# A minibinder for the bromodomain of yeast Bromodomain-containing factor 2

The target, a bromodomain from Bromodomain-containing factor 2 of *Saccharomyces cerevisiae*: EAEELPPHQSKYLLSSIKATKRLKDARPFLKPVDPIALNIPHYFNYVQTPMDLSLIETKLQGNVYHSVEQVTSDFKTMVDNCLNFNGPESSISSMAKRIQKYFEKKLSAM

The starting design, an 84-residue minibinder: SAIEYLKELMEEDVKEVQNSDGSPAEKYEELVKLYRKFDEIGRELLVKFLKENPNDPEKIKKFKDEERELFKKFVEIIMEYKKQ

Predicted structure:
């Protein structure tokens, strides 16, 4: 069976995700992209692995991550989905990059 | 499978809305509520699946792909009611 993250890492990562969610720039990433509400019905044609901060939080709470790298990979997927769908120069993509930088700083202090 | 079970529940609820007495606009709004309900259930099923299959990347990829395709079809159904 695969190992769970050590409890201290899991607690730190969960705290870091919760802190990230409180950032103003995190607002578009708090919940899954809703293709109907945003009127982008073809979203799933372009985004193969939807990801958002609430799913990362839920996975941390469920102890389904086996490494810090798996957490950072999901965070990167969330950011990359945004860059790829909206274009890297869009305001929402700038917000995604800023919360990624914030989270990476939290990871370096772990 | 969890995805087949999810699919059956979704189809049952969608059919109930489709057969109701509401206007197309009312059915659209009900289907949007169903989408949000099943999105949450699907996320819970994903977490359960990951716990049950902790080191099986092929099964995990298959589950995610099947779930995405199921929700893609659901969005298509909902958008047809927006056109009506």
């Amino acid at each position: 069976e695969a190992e769970e993250l050590p409890p201290h890492q899991s607690k730190y990562l969960l705290s870091s995700i919760k802190a990230t969610k409180r950032l103003k720039d995190a607002r578009p990433f708090l919940k899954p992209v809703d293709p109907i509400a945003l009127n982008i019905p073809h979203y799933f044609n372009y985004v193969q692995t939807p990801m958002d901060l609430s799913l990362i939080e839920t996975k941390l709470q469920g102890n389904v991550y086996h490494s810090v790298e798996q957490v950072t990979s999901d965070f990167k997927t969330m950011v990359d989905n945004c860059l790829n769908f909206n274009g890297p120069e869009s305001s929402i993509s700038s917000m995604a990059k800023r919360i990624q930088k914030y989270f990476e700083k939290k990871l370096s202090a772990m | 499978s969890a995805i087949e079970y999810l699919k059956e529940l979704m189809e049952e609820d969608v059919k109930e809305v489709q057969n109701s007495d509401g206007s197309p606009a009312e059915k659209y709004e009900e289907l949007v509520k169903l989408y949000r309900k099943f999105d949450e259930i699907g996320r819970e099923l994903l977490v359960k699946f990951l716990k049950e299959n902790p080191n099986d990347p092929e099964k995990i990829k298959k589950f995610k792909d099947e779930e995405r395709e199921l929700f893609k079809k659901f969005v298509e159904i909902i958008m047809e009611y927006k056109k009506q």

The binder meets the site mainly through helices 2 and 3. The target offers a hydrophobic patch (Pro35, Ile36, Pro41 and Phe44), polar partners including Asp34, Gln48 and Asp52, and a mixed surface around Leu55, Lys59 and Val64.

Every structure and effect on binding here comes from computation rather than experiment. Each variant is built on the running best, initially the starting design, and all mutations are in the binder.

## Around the target's Gln48 and Val64

Would a variant with tryptophan in place of Arg68 be preferred over the running best? No, the starting design is predicted to bind better and is kept.

On helix 3, the arginine lies against the target's Phe44 and Gln48, with hydrogen bonds to Gln48 that include its backbone. Tryptophan keeps that packing but bonds to the backbone of Phe44 and Val47 instead. Despite new contacts elsewhere, binder Leu46 loses target Leu55 and binder Val75 loses target Ile36, which may outweigh the gains.

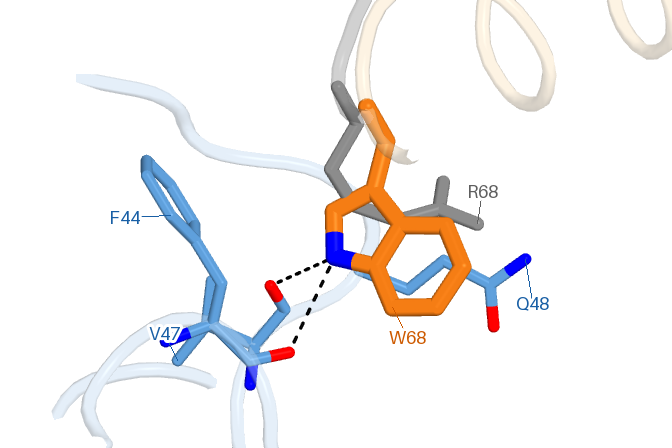
Tryptophan (orange) in place of Arg68 (gray), with the target's Phe44, Val47 and Gln48 in blue. Here and below, any dashes link polar atoms that lie close in one sampled model; only those that persist from model to model count as bonds in the text.

True or false: with leucine in place of Lys51 and tyrosine in place of Pro54, predicted binding is less tight. True, and neither mutation is kept.

Lys51, on helix 2, touches the target's Gly62 and Val64, whereas leucine reaches only Val64. In the following loop, tyrosine trades proline's contact with target Ala2 for packing against Glu1 and His66 and a hydrogen bond to Glu1. Contacts with a potentially mobile chain end may be worth little, but neither mutation can be blamed separately.

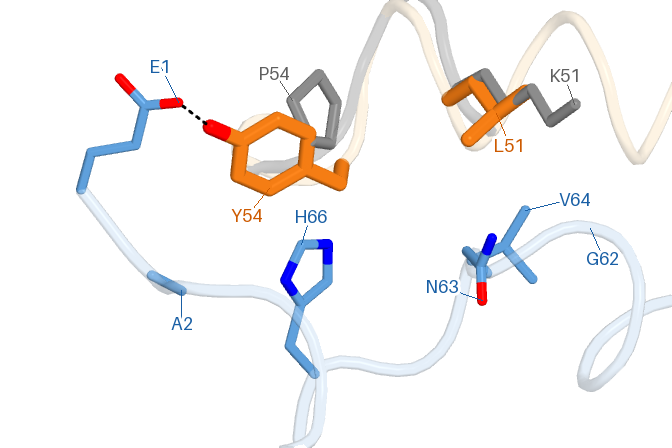
Tyrosine in place of Pro54 and leucine in place of Lys51, near the target's Glu1, Ala2, Gly62, Val64 and His66.

In brief, what is the expected effect of leucine in place of Glu44 together with tryptophan in place of Arg68? The pair is expected to enhance binding, and both are carried forward.

Tryptophan again rests on the target's Phe44 and Gln48 and bonds to the backbone of Phe44 and Val47. Binder Asp65 gains a hydrogen bond to target Gln48, while binder Lys72 loses its bond to target Asn45. This time the binder's Leu46 and Val75 keep their packing. Binder position 44, on helix 2, has no lasting target contact before or after, yet it alone separates this variant from the weaker tryptophan variant. Leucine may act indirectly, perhaps by steadying the helix.

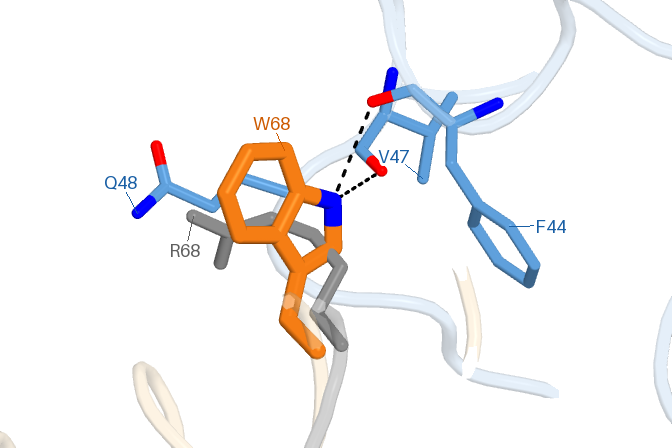
Tryptophan in place of Arg68, beside the target's Phe44, Val47 and Gln48.

What does valine in place of Phe49 do to predicted engagement? It probably strengthens it slightly, and the mutation joins the running best.

Neither side chain at this helix 2 position stays in touch with the target, so the contacts do not explain the small gain.

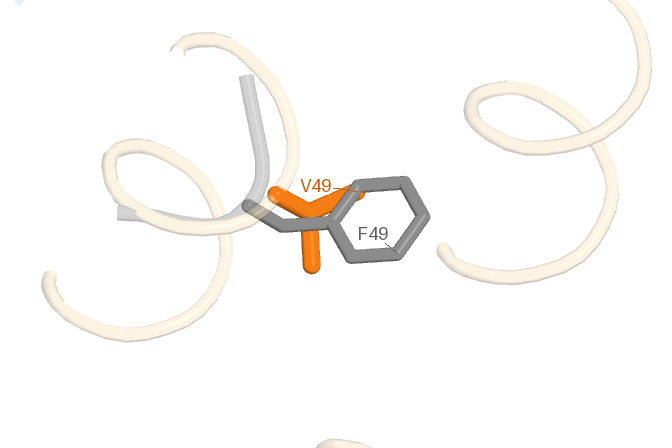
Valine in place of Phe49, with no target residue near enough to draw.

## Around the target's Ile36

Do valine in place of Tyr35, asparagine in place of Pro54 and tryptophan in place of Asn55 raise predicted affinity? No, it falls sharply, and all are discarded.

Tyr35, on helix 2, covers the target's Asp34, Pro35 and Ile36, while the two loop residues only graze the target. The variant has no reliably modelled binding position. Losing the broad aromatic ring is a plausible cause, though the loop mutations may contribute.

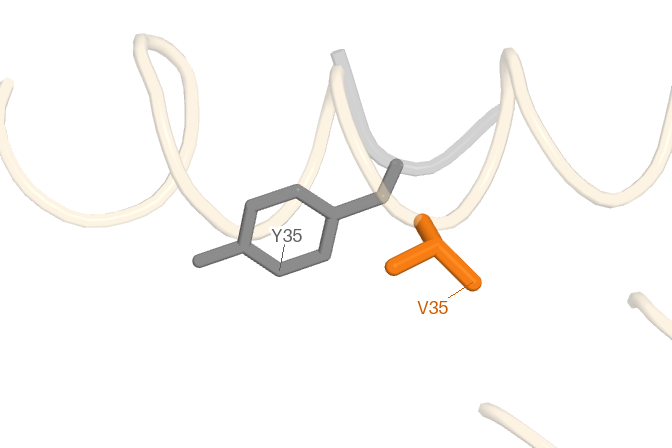
Valine in place of Tyr35, with the old binder overlaid on the new pose and no target residue near enough to draw.

Would a variant with phenylalanine in place of Ile78 be preferred? No, the running best is predicted to bind far better and stays.

Both side chains reach from helix 3 to the target's Ile36, but with phenylalanine present, the binder's Tyr28 and Val75 lose their hold on that residue. The larger ring probably crowds a shared contact, and new loop contacts with target Glu3 and His66 do not compensate.

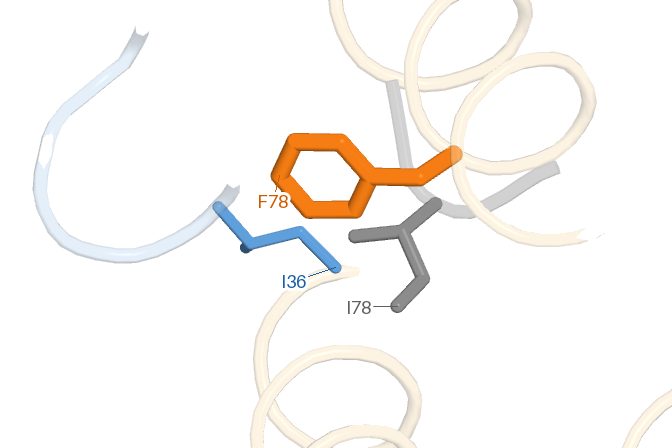
Phenylalanine in place of Ile78, beside the target's Ile36.

True or false: valine in place of Tyr28 loosens predicted binding. True, by a large margin, so tyrosine stays.

Tyr28, on helix 2, rests against the target's Ile36. With valine, the binder can no longer be placed on the target with confidence. Valine is hydrophobic but probably too short to cover the same surface, and its branched shape is also less suited to a helix.

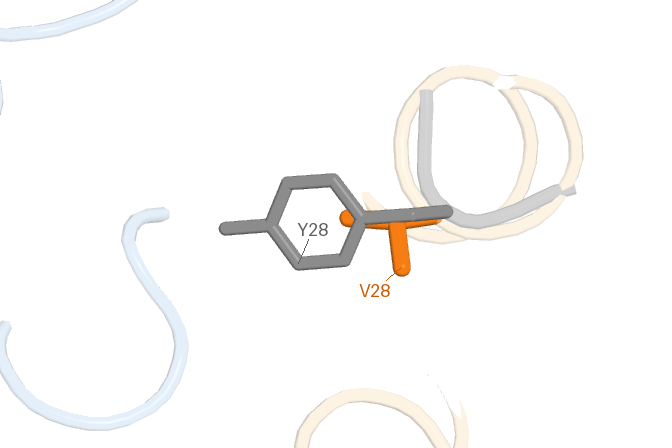
Valine in place of Tyr28, with the old binder overlaid on the new pose and no target residue within drawing range.

## Around the target's Lys59, Phe44 and Gln48

What effect is expected from histidine in place of Phe38 plus glutamate in place of Leu50? Essentially none, and the running best stands.

Both lie on helix 2, where position 38 has no persistent target contact either way. Leu50 touches the target's Lys59 and Val64; glutamate keeps Val64 and forms a salt bridge with Lys59. Meanwhile the binder's Tyr28 and Leu46 lose their packing, so gains and losses may cancel.

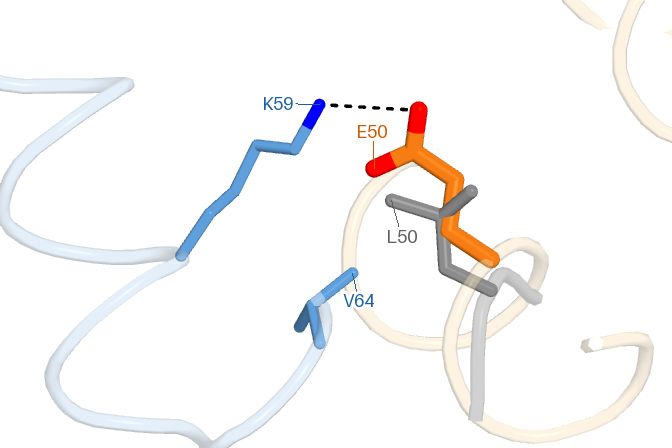
Glutamate in place of Leu50, with the target's Lys59 and Val64.

What is the predicted consequence of tyrosine in place of Phe71? Probably much weaker engagement, so phenylalanine remains.

Either ring, on helix 3, only brushes the target's Phe44. Other contacts shift: some form, but the binder's Tyr35, Leu50 and Asp65 lose the target's Asp34, Lys59 and Gln48, respectively. The added hydroxyl may disturb nonpolar packing within the binder, although the local contacts do not explain so large a drop.

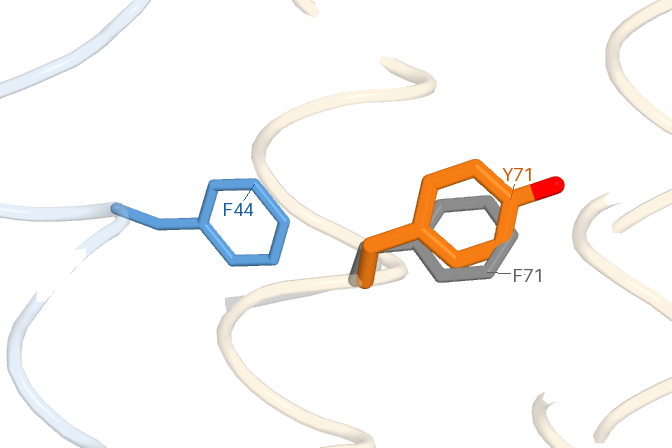
Tyrosine in place of Phe71, near the target's Phe44.

Is arginine in place of Glu40, with glutamate in place of Phe71, a gain-of-affinity combination? No, it reduces predicted affinity and is dropped.

Position 40, on helix 2, has no stable target contact in either form. Glutamate at 71 makes fuller contact with target Phe44, but brings a charge to a hydrophobic ring, and the binder's Tyr28, Tyr35 and Asp65 lose contacts. Both variants at 71 fit a preference for a nonpolar residue, though the arginine's share is unknown.

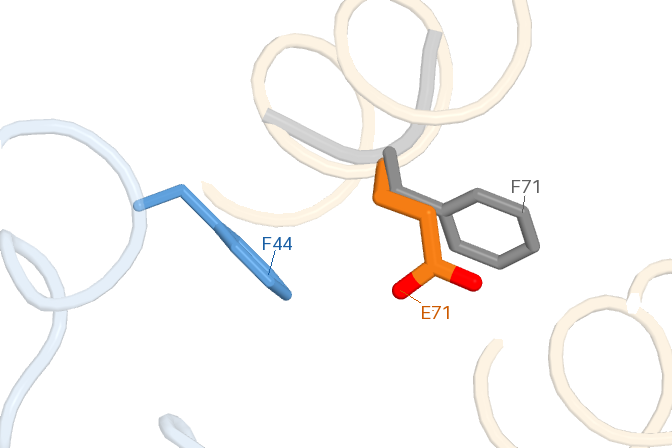
Glutamate in place of Phe71, near the target's Phe44.

Would glutamine in place of Asp65 be preferred for engaging the target? No, neither design is predicted to bind better, and aspartate stays.

Asp65, on helix 3, hydrogen-bonds to the target's Gln48, which glutamine merely skims. Binder Tyr28 also slips off target Ile36. The hydrogen bond seems to contribute little, perhaps because water can satisfy the same groups.

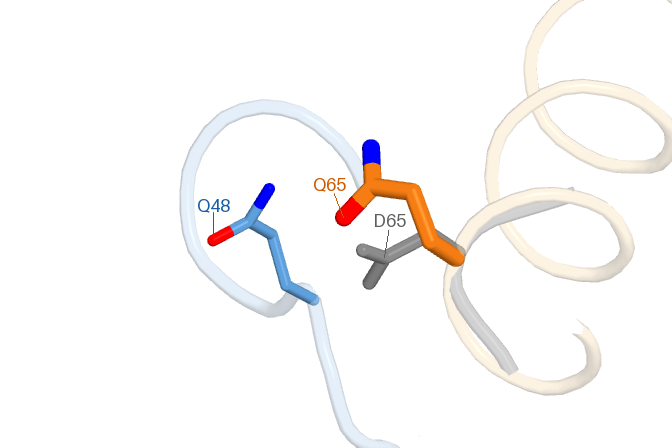
Glutamine in place of Asp65, beside the target's Gln48.

## The hydrophobic patch and its polar surroundings

True or false: a variant with valine in place of Tyr28, tryptophan in place of Asn55 and isoleucine in place of Val75 is modelled to bind less tightly. True, far less tightly, and it is set aside.

Isoleucine on helix 3 keeps valine's contacts with the target's Ile36, Pro41 and Phe44 and adds Pro35. However, position 28 loses target Ile36, and loop position 55 loses its faint contact with target Glu1 and Ala2. Since valine at 28 is very damaging alone, it is the likeliest cause, leaving isoleucine's merit unresolved.

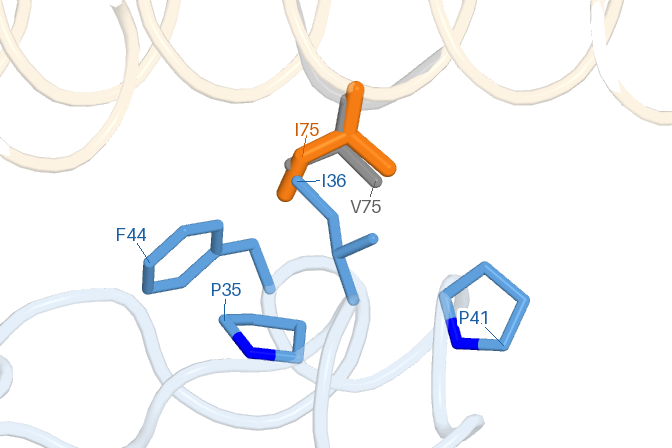
Isoleucine in place of Val75, among the target's Pro35, Ile36, Pro41 and Phe44.

What should be expected from serine in place of Val32, glutamate in place of Leu50 and threonine in place of Ile78? Binding is expected to improve, and all three are carried forward.

Serine on helix 2, like valine, only grazes target Ile36. Threonine retains isoleucine's packing there, and binder Phe74 now joins in, perhaps given room by the smaller side chains. Glutamate again pairs with target Lys59 and touches Val64, while binder Lys51 trades its packing for a hydrogen bond to the backbone of target Gly62. The same salt bridge appears in an earlier, neutral variant, so no single mutation earns the credit.

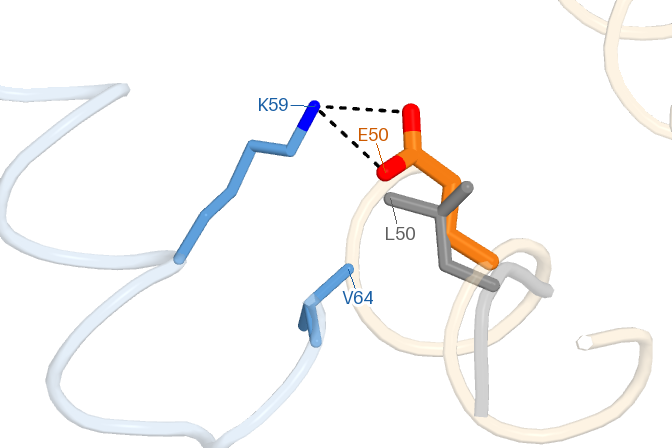
Glutamate in place of Leu50, beside the target's Lys59 and Val64.

How does predicted engagement respond to lysine in place of Tyr5, alanine in place of Ser32 and arginine in place of Trp68? Probably with no real change, so none is adopted.

Position 5, on helix 1, makes no sustained target contact, and position 32 still just brushes target Ile36. Arginine keeps the packing against target Phe44 and Gln48, exchanging tryptophan's hydrogen bonds for bonds to Gln48, and binder Lys72 regains target Asn45. In this company, either residue appears workable at 68.

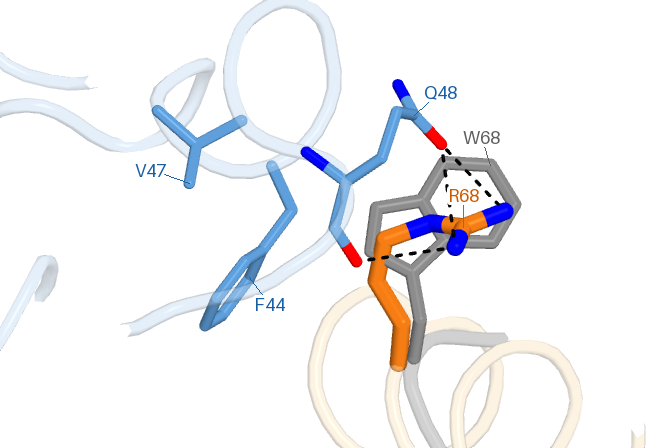
Arginine in place of Trp68, with the target's Phe44, Val47 and Gln48.

Do glutamine in place of Arg43 and aspartate in place of Lys83 bring a gain in affinity? No, predicted affinity is about unchanged, and neither is kept.

Arg43, on helix 2, forms a salt bridge with the target's Asp52, hydrogen-bonds to Ser54 and lies against Pro32 and Leu55. Glutamine retains Leu55 and hydrogen-bonds to Asp52, suggesting that a neutral partner can suffice. Position 83, on helix 3, has no regular target contact either way.

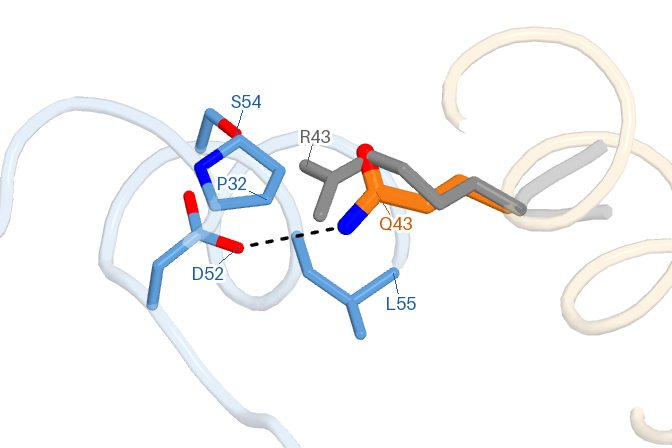
Glutamine in place of Arg43, with the target's Pro32, Asp52, Ser54 and Leu55.

## The whole interface

The overall best design carries Ser32, Leu44, Val49, Glu50, Trp68 and Thr78: SAIEYLKELMEEDVKEVQNSDGSPAEKYEELSKLYRKFDEIGRLLLVKVEKENPNDPEKIKKFKDEEWELFKKFVEITMEYKKQ

It is predicted to bind far better than the starting design, with a confidently modelled interface.

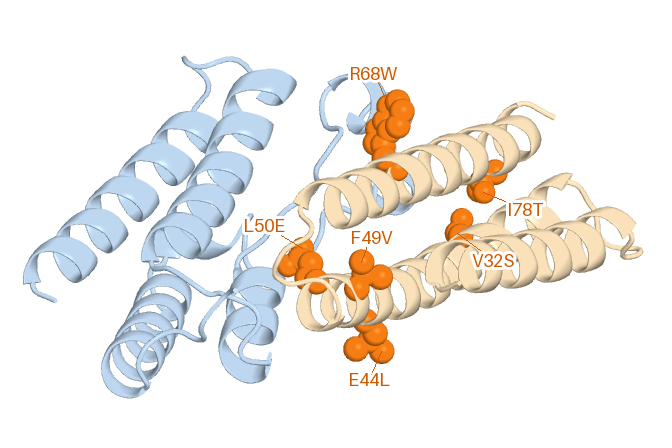
The final complex, with the target pale blue, the binder pale orange and side chains that differ from the start as orange spheres.

The predictions favor a binder that covers the target's hydrophobic patch without crowding it: tyrosines at 28 and 35, nonpolar Phe71, Phe74 and Val75, and a compact residue such as threonine at 78. They favor tryptophan at 68 when Leu44 accompanies it, though arginine also appears workable.

Around that core, the favored design pairs binder Arg36 with target Asp34 and binder Glu50 with target Lys59, while binder positions 43 and 65 seem to tolerate neutral glutamine. The predictions argue against shrinking Tyr28 and possibly Tyr35, placing a bulky ring at 78, or adding polarity at 71.